# Fitting a minibinder to the helices of a DUF892 protein

A phenylalanine sits on one helix of a DUF892 family protein from Kaistella, offering an aromatic ring amid a mix of nonpolar, polar and charged side chains. This surface is the target for a 65-residue minibinder with three helices.

Target sequence: MKNIEKTLIGIQSTEILQSKSLLNSFFIQSLQEMFYAENVLAQEFAGLKNQIISSDLENTIGIHFAIHLKHKERLEKIFQLINVSNSSTICSSFNALLSEGKNQLSVFSDDHSNWEIALILVSQKLTHYKIASYGGLAHLAIKLNHYKAATLLAFSVQEEEDYISNNLNGVIDRFMASRFLSSNN

Starting binder: MIRRALASRRDRRFFRRLLRFVRQNPDPRSRRYTRWLRRAFRDSVDDDGVLDYDAFEDMVDEFDD

Every structure here, and every gain, loss or tie, is a computed estimate rather than a measurement. Each design changes the best design so far, and its changes carry forward only if it does better.

## The target's loop and neighbouring helices

In the starting binder, Asn25 hydrogen-bonds to the target's Asn145 and Ile142 backbone, Phe56 rests on target Phe155, and Val60 meets target Lys148 and Thr151. How does a design with Asn25Gly, Phe56His and Val60Glu compare with the start?

Its predicted affinity falls far short, and no reliable bound arrangement emerges. Removing a hydrogen-bonding side chain and making nonpolar contacts polar could each hurt, but the effects cannot be separated.

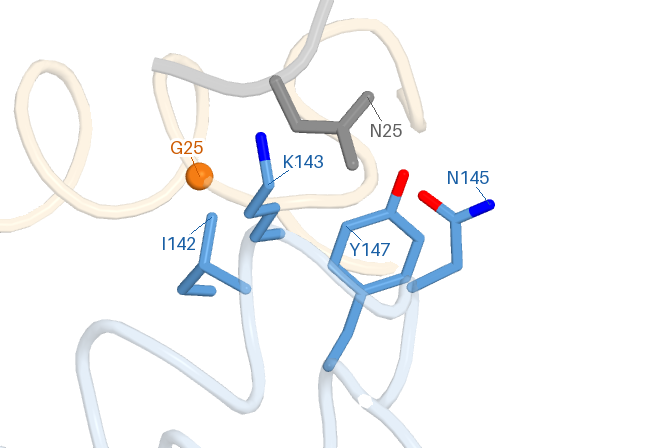
Asn25Gly, overlaid on the earlier pose, with the old residue gray, the new one orange, and target Ile142, Asn145 and Tyr147 blue. Only one of the repeated predictions is pictured each time, with dashes for its possible hydrogen bonds; the text goes by what most predictions agree on, which may be fewer bonds.

Binder Asp27 grazes the target's loop at Asn145 and Tyr147, while Glu57 forms salt bridges with target Arg74 and Lys77 and lies against Leu152 and Phe155. What do Asp27Asn and Glu57His do to affinity?

They reduce it, the prediction says. His57 keeps only the Leu152 contact, Asn27 brushes Tyr147, and binder Asn25 loses its hold on the loop. Either site could account for the drop.

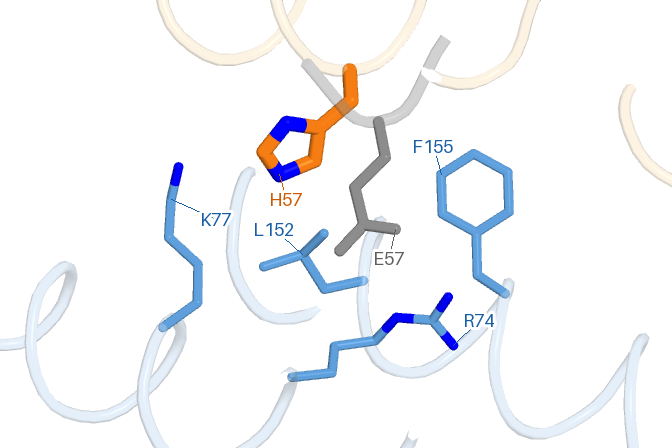
Glu57His beside target Arg74, Lys77, Leu152 and Phe155.

Binder Tyr33 lies against target Tyr147 and Lys148 and hydrogen-bonds to Thr151. Binder Tyr53 touches target Phe155 and Gln158, and Asp27 skirts the loop. How do Asp27Glu, Tyr33Ser and Tyr53Phe alter recognition of the target?

Predicted recognition worsens sharply, and the binder cannot be placed with confidence. Serine is probably too short to do the work of Tyr33, though the other changes may contribute.

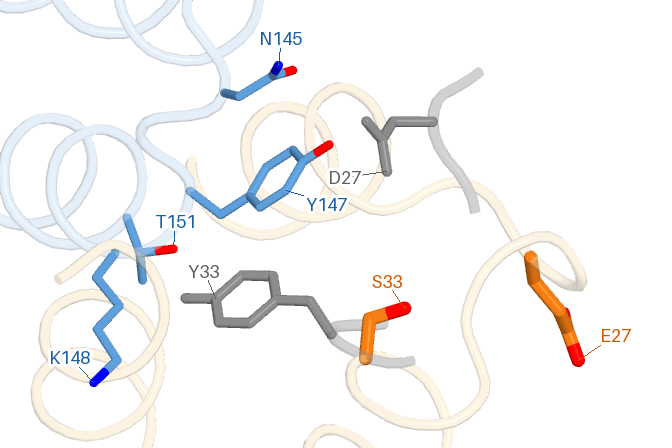
Asp27Glu and Tyr33Ser, overlaid on the earlier pose, near target Asn145, Tyr147, Lys148 and Thr151.

## The binder's tail and the rim of the site

Binder Glu62 has no lasting contact with the target. Would a Glu62Ala design bind less well?

No, it is expected to bind about as well. Ala62 only skims target Lys148, so this side chain seems to matter little. The starting design stays in place.

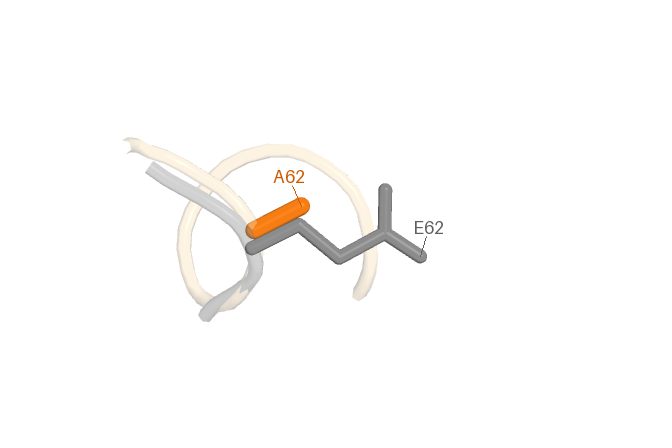
Glu62Ala, with no target residue near enough to draw.

Binder Phe63 leans on target Lys148 and hydrogen-bonds to it through the backbone. How does Phe63Tyr alter the interaction?

The modelled interaction is enhanced, and this becomes the best design so far. Tyr63 makes the same contacts as the phenylalanine, so they do not explain the gain.

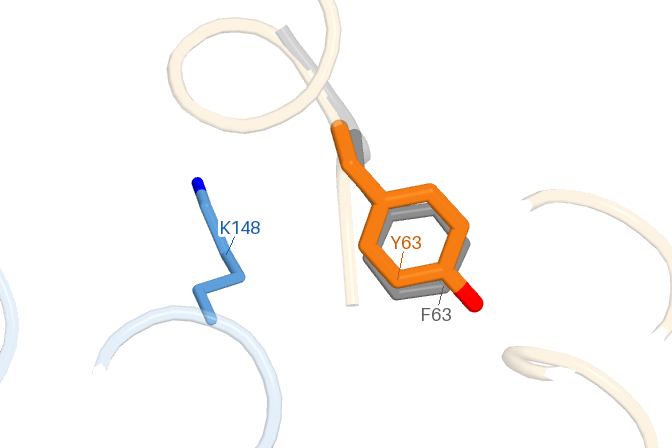
Phe63Tyr beside target Lys148.

On the binder's first helix, Gln24 just reaches target His139. What does Gln24Glu do to affinity?

Nothing meaningful: predicted affinity holds steady. Glu24 meets His139 just as lightly, and binder Val60 picks up target Leu152. So faint a contact may give the new charge little to act on.

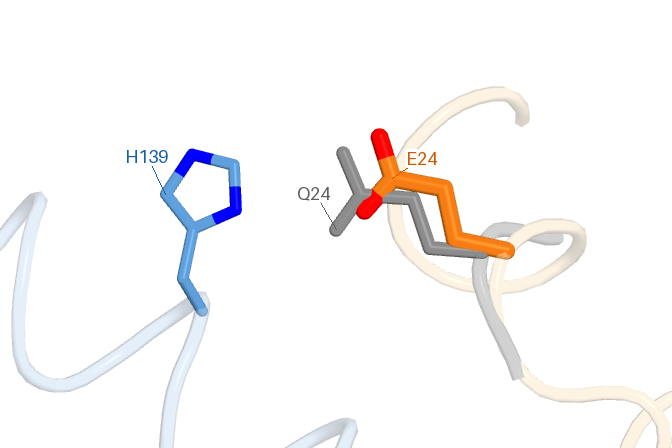
Gln24Glu beside target His139.

Binder Asp27 makes only glancing contact with target Asn145 and Tyr147. How does Asp27Tyr compare with the best design so far?

It falls far short in predicted affinity. Tyr27 still only grazes those residues, while binder Tyr63 stops leaning on target Lys148 and binder Val60 gains target Phe155. These contacts hardly explain so large a loss. Aspartate often stabilises a turn or the start of a helix, so Asp27 may help shape the binder itself.

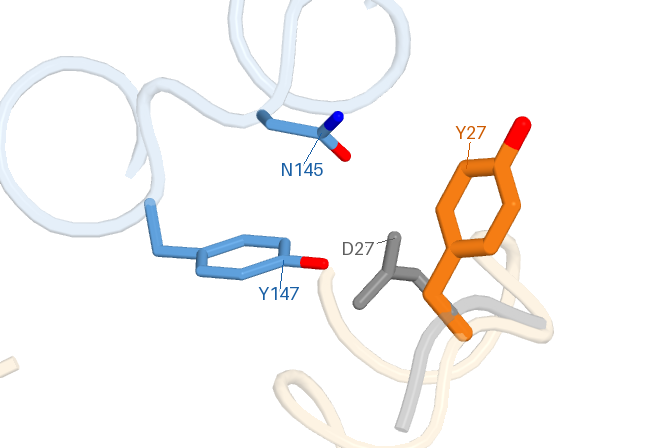
Asp27Tyr near target Asn145 and Tyr147.

Binder Val22 rests on target Ile142, Leu37 brushes target Thr151, and Val60 sits against target Lys148 and Thr151. What do Val22Ile, Leu37His and Val60Gln do to affinity?

They greatly reduce the computed affinity and leave no dependable picture of the complex. Putting polar side chains in place of nonpolar ones near Thr151 is a plausible cause, although no change is isolated.

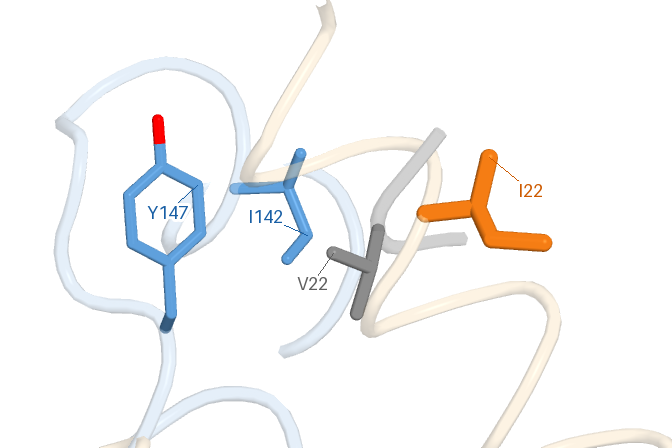
Val22Ile, overlaid on the earlier pose, near target Ile142 and Tyr147.

Binder Phe21 covers target Ala138 and His139. How does Phe21Tyr alter recognition?

Predicted recognition is essentially unchanged. Tyr21 also reaches target Ile142 and Ala154, but binder Val22 loses Ile142, so the added contact may simply offset a neighbour's loss.

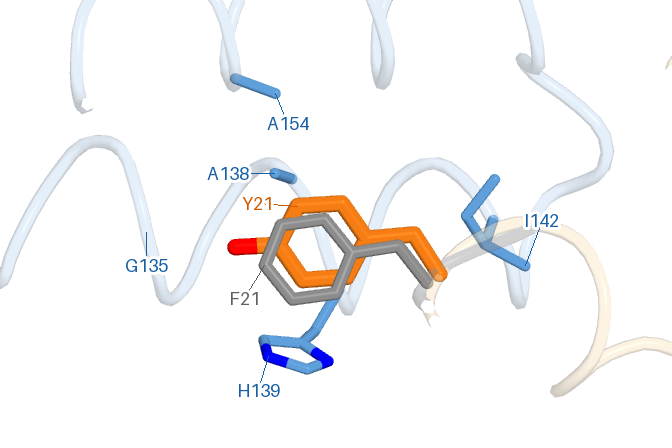
Phe21Tyr among target Ala138, His139, Ile142 and Ala154.

On the binder's second helix, Ser30 touches target Tyr147. Would Ser30Arg bind less well than the best design so far?

No, about as well, by prediction. Arg30 lies against the same ring, and binder Asp27 gains a hydrogen bond to Tyr147. Position 30 appears to have room for a long side chain without rewarding it.

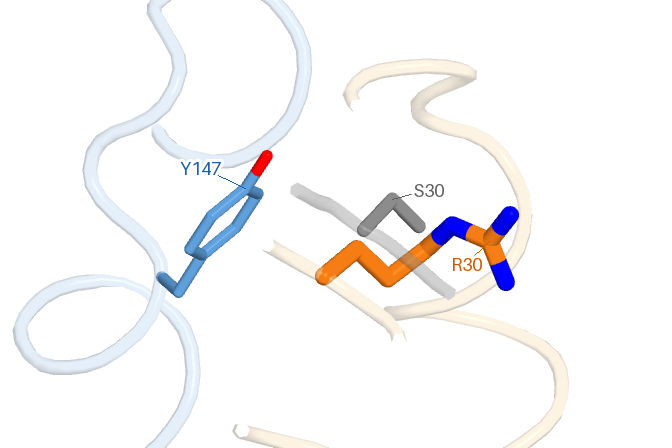
Ser30Arg beside target Tyr147.

Binder Tyr63, the only change kept so far, holds target Lys148 through packing and a backbone hydrogen bond. How does Tyr63Ile alter the interaction?

It leaves the modelled interaction about as strong, so tyrosine stays. Ile63 keeps both contacts, binder Tyr33 adds a hydrogen bond to the target's Tyr147 backbone, and binder Asp65 meets Lys148. Apparently neither a ring nor a hydroxyl is essential at position 63.

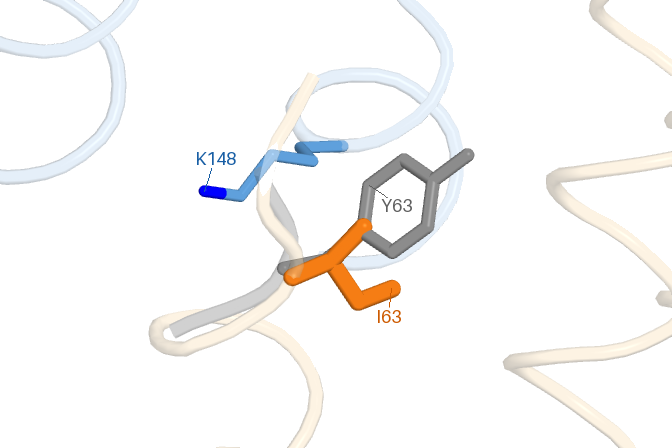
Tyr63Ile beside target Lys148.

## Along the target helix bearing Thr151 and Phe155

Binder Glu57 pairs with target Arg74 and Lys77 while lying over Leu152 and Phe155, and binder Val60 contacts target Lys148 and Thr151. What do Glu57Ile and Val60Ile do to affinity?

They raise the predicted affinity, and both carry forward. Ile57 fits against Lys77, Leu152 and Phe155, while Ile60 keeps only Lys148. The salt bridges at position 57 vanish, as does one from binder Asp54 to target Lys70. Meanwhile binder Val22 reaches target Tyr147, Leu51 reaches target Phe155, and Tyr53 hydrogen-bonds to target Arg74. Nonpolar packing seems to outweigh the lost charge pairs, which are often worth little when exposed to water, but the credit belongs to the two changes together.

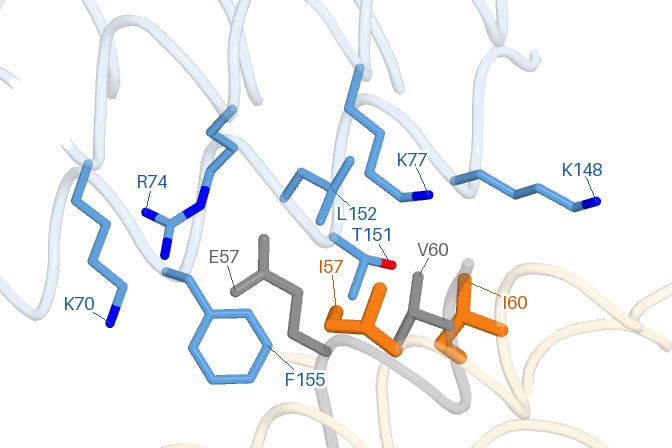
Glu57Ile and Val60Ile with target Arg74, Lys77, Lys148, Thr151, Leu152 and Phe155.

Binder Tyr33 still rests on target Tyr147 and Lys148 and hydrogen-bonds to Thr151. How does Tyr33Phe compare with the best design so far?

Its predicted affinity falls far below. Phe33 preserves the ring contacts but loses the hydrogen bond. Since only the hydroxyl is removed, its bond to Thr151 is very likely an anchor of the interface.

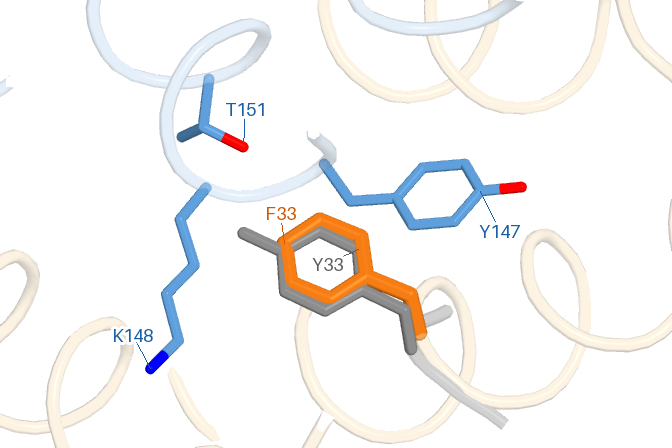
Tyr33Phe beside target Tyr147, Lys148 and Thr151.

Binder Asp27 lies at the fringe of target Asn145 and Tyr147, and binder Tyr63 sits against target Lys148. What do Asp27Val and Tyr63Phe do to affinity?

They reduce it steeply in the prediction. Val27 skims Tyr147, and Phe63 retains only its backbone hydrogen bond. Binder Asn25, Arg29 and Tyr33 each lose a contact around the target's loop, although Arg10 and Gln24 gain contacts elsewhere. Undoing the earlier gain at position 63 probably costs something, and losing Asp27 may again unsettle the binder's own loop.

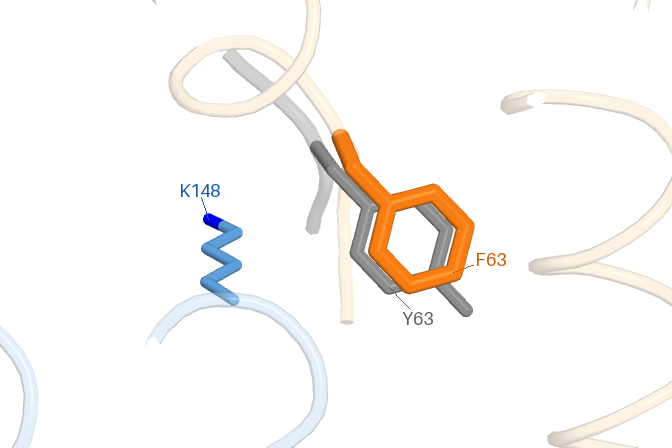
Tyr63Phe beside target Lys148.

Binder Tyr33 spans target Tyr147, Lys148 and Thr151, and binder Phe56 meets target Phe155. How do Tyr33Leu and Phe56Ser alter recognition?

Modelled recognition becomes far worse, and the binder shifts on the target. Leu33 touches only Tyr147, while Ser56 stays by Phe155 and hydrogen-bonds to target Arg74. Binder Phe14 slides from target Phe155 and Gln158 to Gly135 and Ala138, and binder Arg10 loses its salt bridge to target Asp162. The missing Thr151 bond could be enough to explain the decline, with the smaller residue at position 56 perhaps adding to it.

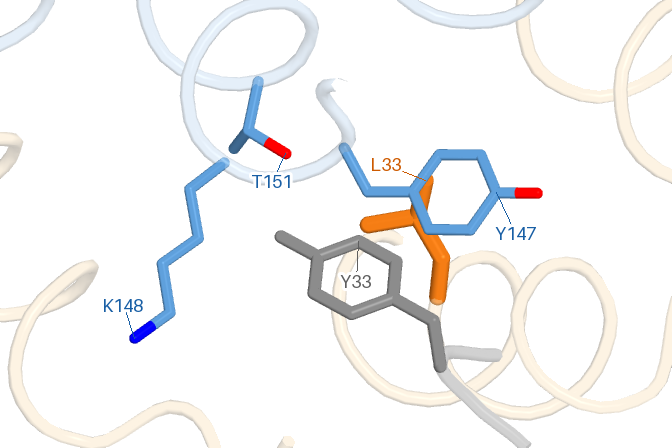
Tyr33Leu near target Tyr147, Lys148 and Thr151.

Binder Phe21 now covers target Ala138, His139 and Ile142. Binder Tyr53 lies against target Lys70, Arg74 and Phe155, hydrogen-bonding to the arginine. Binder Asp61 makes a salt bridge with target Lys77 and a backbone hydrogen bond to Lys148. Would a design with Phe21Leu, Tyr53Arg and Asp61Ile bind less well?

No, it is predicted to bind better, and all three changes are kept. Leu21 covers the same patch, and Ile61 rests on Lys77 with the backbone bond intact. Arg53 stays on Phe155, hydrogen-bonds to target Gln158, and forms salt bridges with Glu159 and Asp162. Binder Gln24 also gains a hydrogen bond to His139, and binder Ile60 reaches target Thr151. A long, positive side chain plausibly suits an aromatic ring bordered by acids, though its share of the gain is unknown.

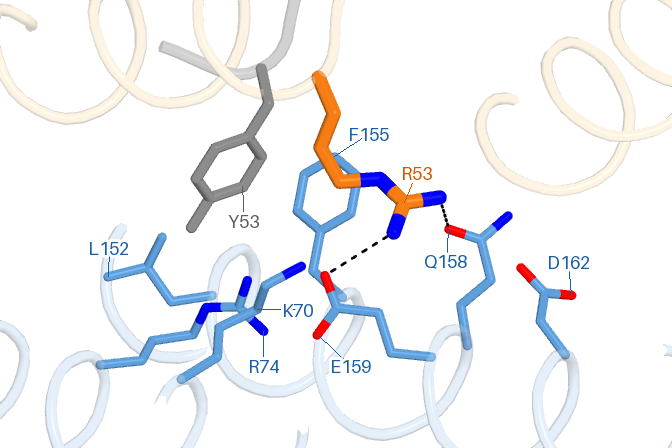
Tyr53Arg with target Arg74, Phe155, Gln158, Glu159 and Asp162.

## The interface as a whole

That last design is the best overall and is predicted to bind far better than the start. It carries Phe21Leu, Tyr53Arg, Glu57Ile, Val60Ile, Asp61Ile and Phe63Tyr.

Final binder: MIRRALASRRDRRFFRRLLRLVRQNPDPRSRRYTRWLRRAFRDSVDDDGVLDRDAFIDMIIEYDD

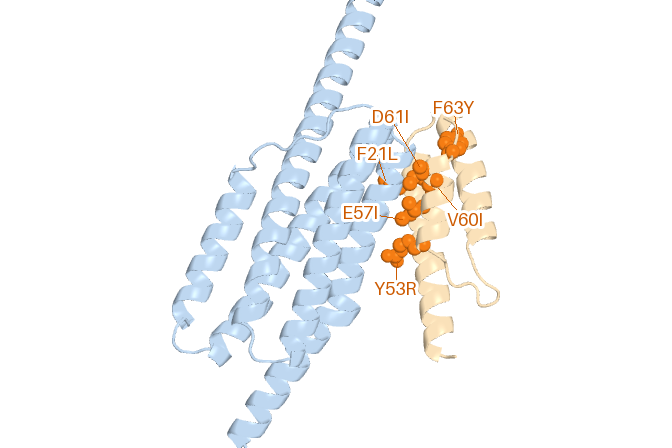
The final complex, with the target pale blue, the binder pale orange, and side chains that differ from the start as orange spheres.

The predictions most clearly favor tyrosine at binder position 33, with its ring against target Tyr147 and Lys148 and its hydroxyl bonded to Thr151. They also favor keeping binder Asp27, despite its slight contact, near the Asn25 that hydrogen-bonds to the target's loop.

Around target Phe155, the favored design places nonpolar side chains at binder positions 14, 51, 56 and 57. Isoleucines at 60 and 61 extend that surface toward target Thr151 and Lys77, and arginine at 53 meets target Glu159 and Asp162. The new residues here arrive in groups, so the support is for the combinations. At binder position 63, tyrosine does better than phenylalanine, and isoleucine does about as well as tyrosine. Positions 21, 24, 30 and 62 tolerate the single changes tried.

The predictions weigh against removing the hydroxyl of binder Tyr33 or replacing Asp27. Less certainly, because the evidence comes from combined changes, they also weigh against polar side chains at binder positions 37, 56 and 60.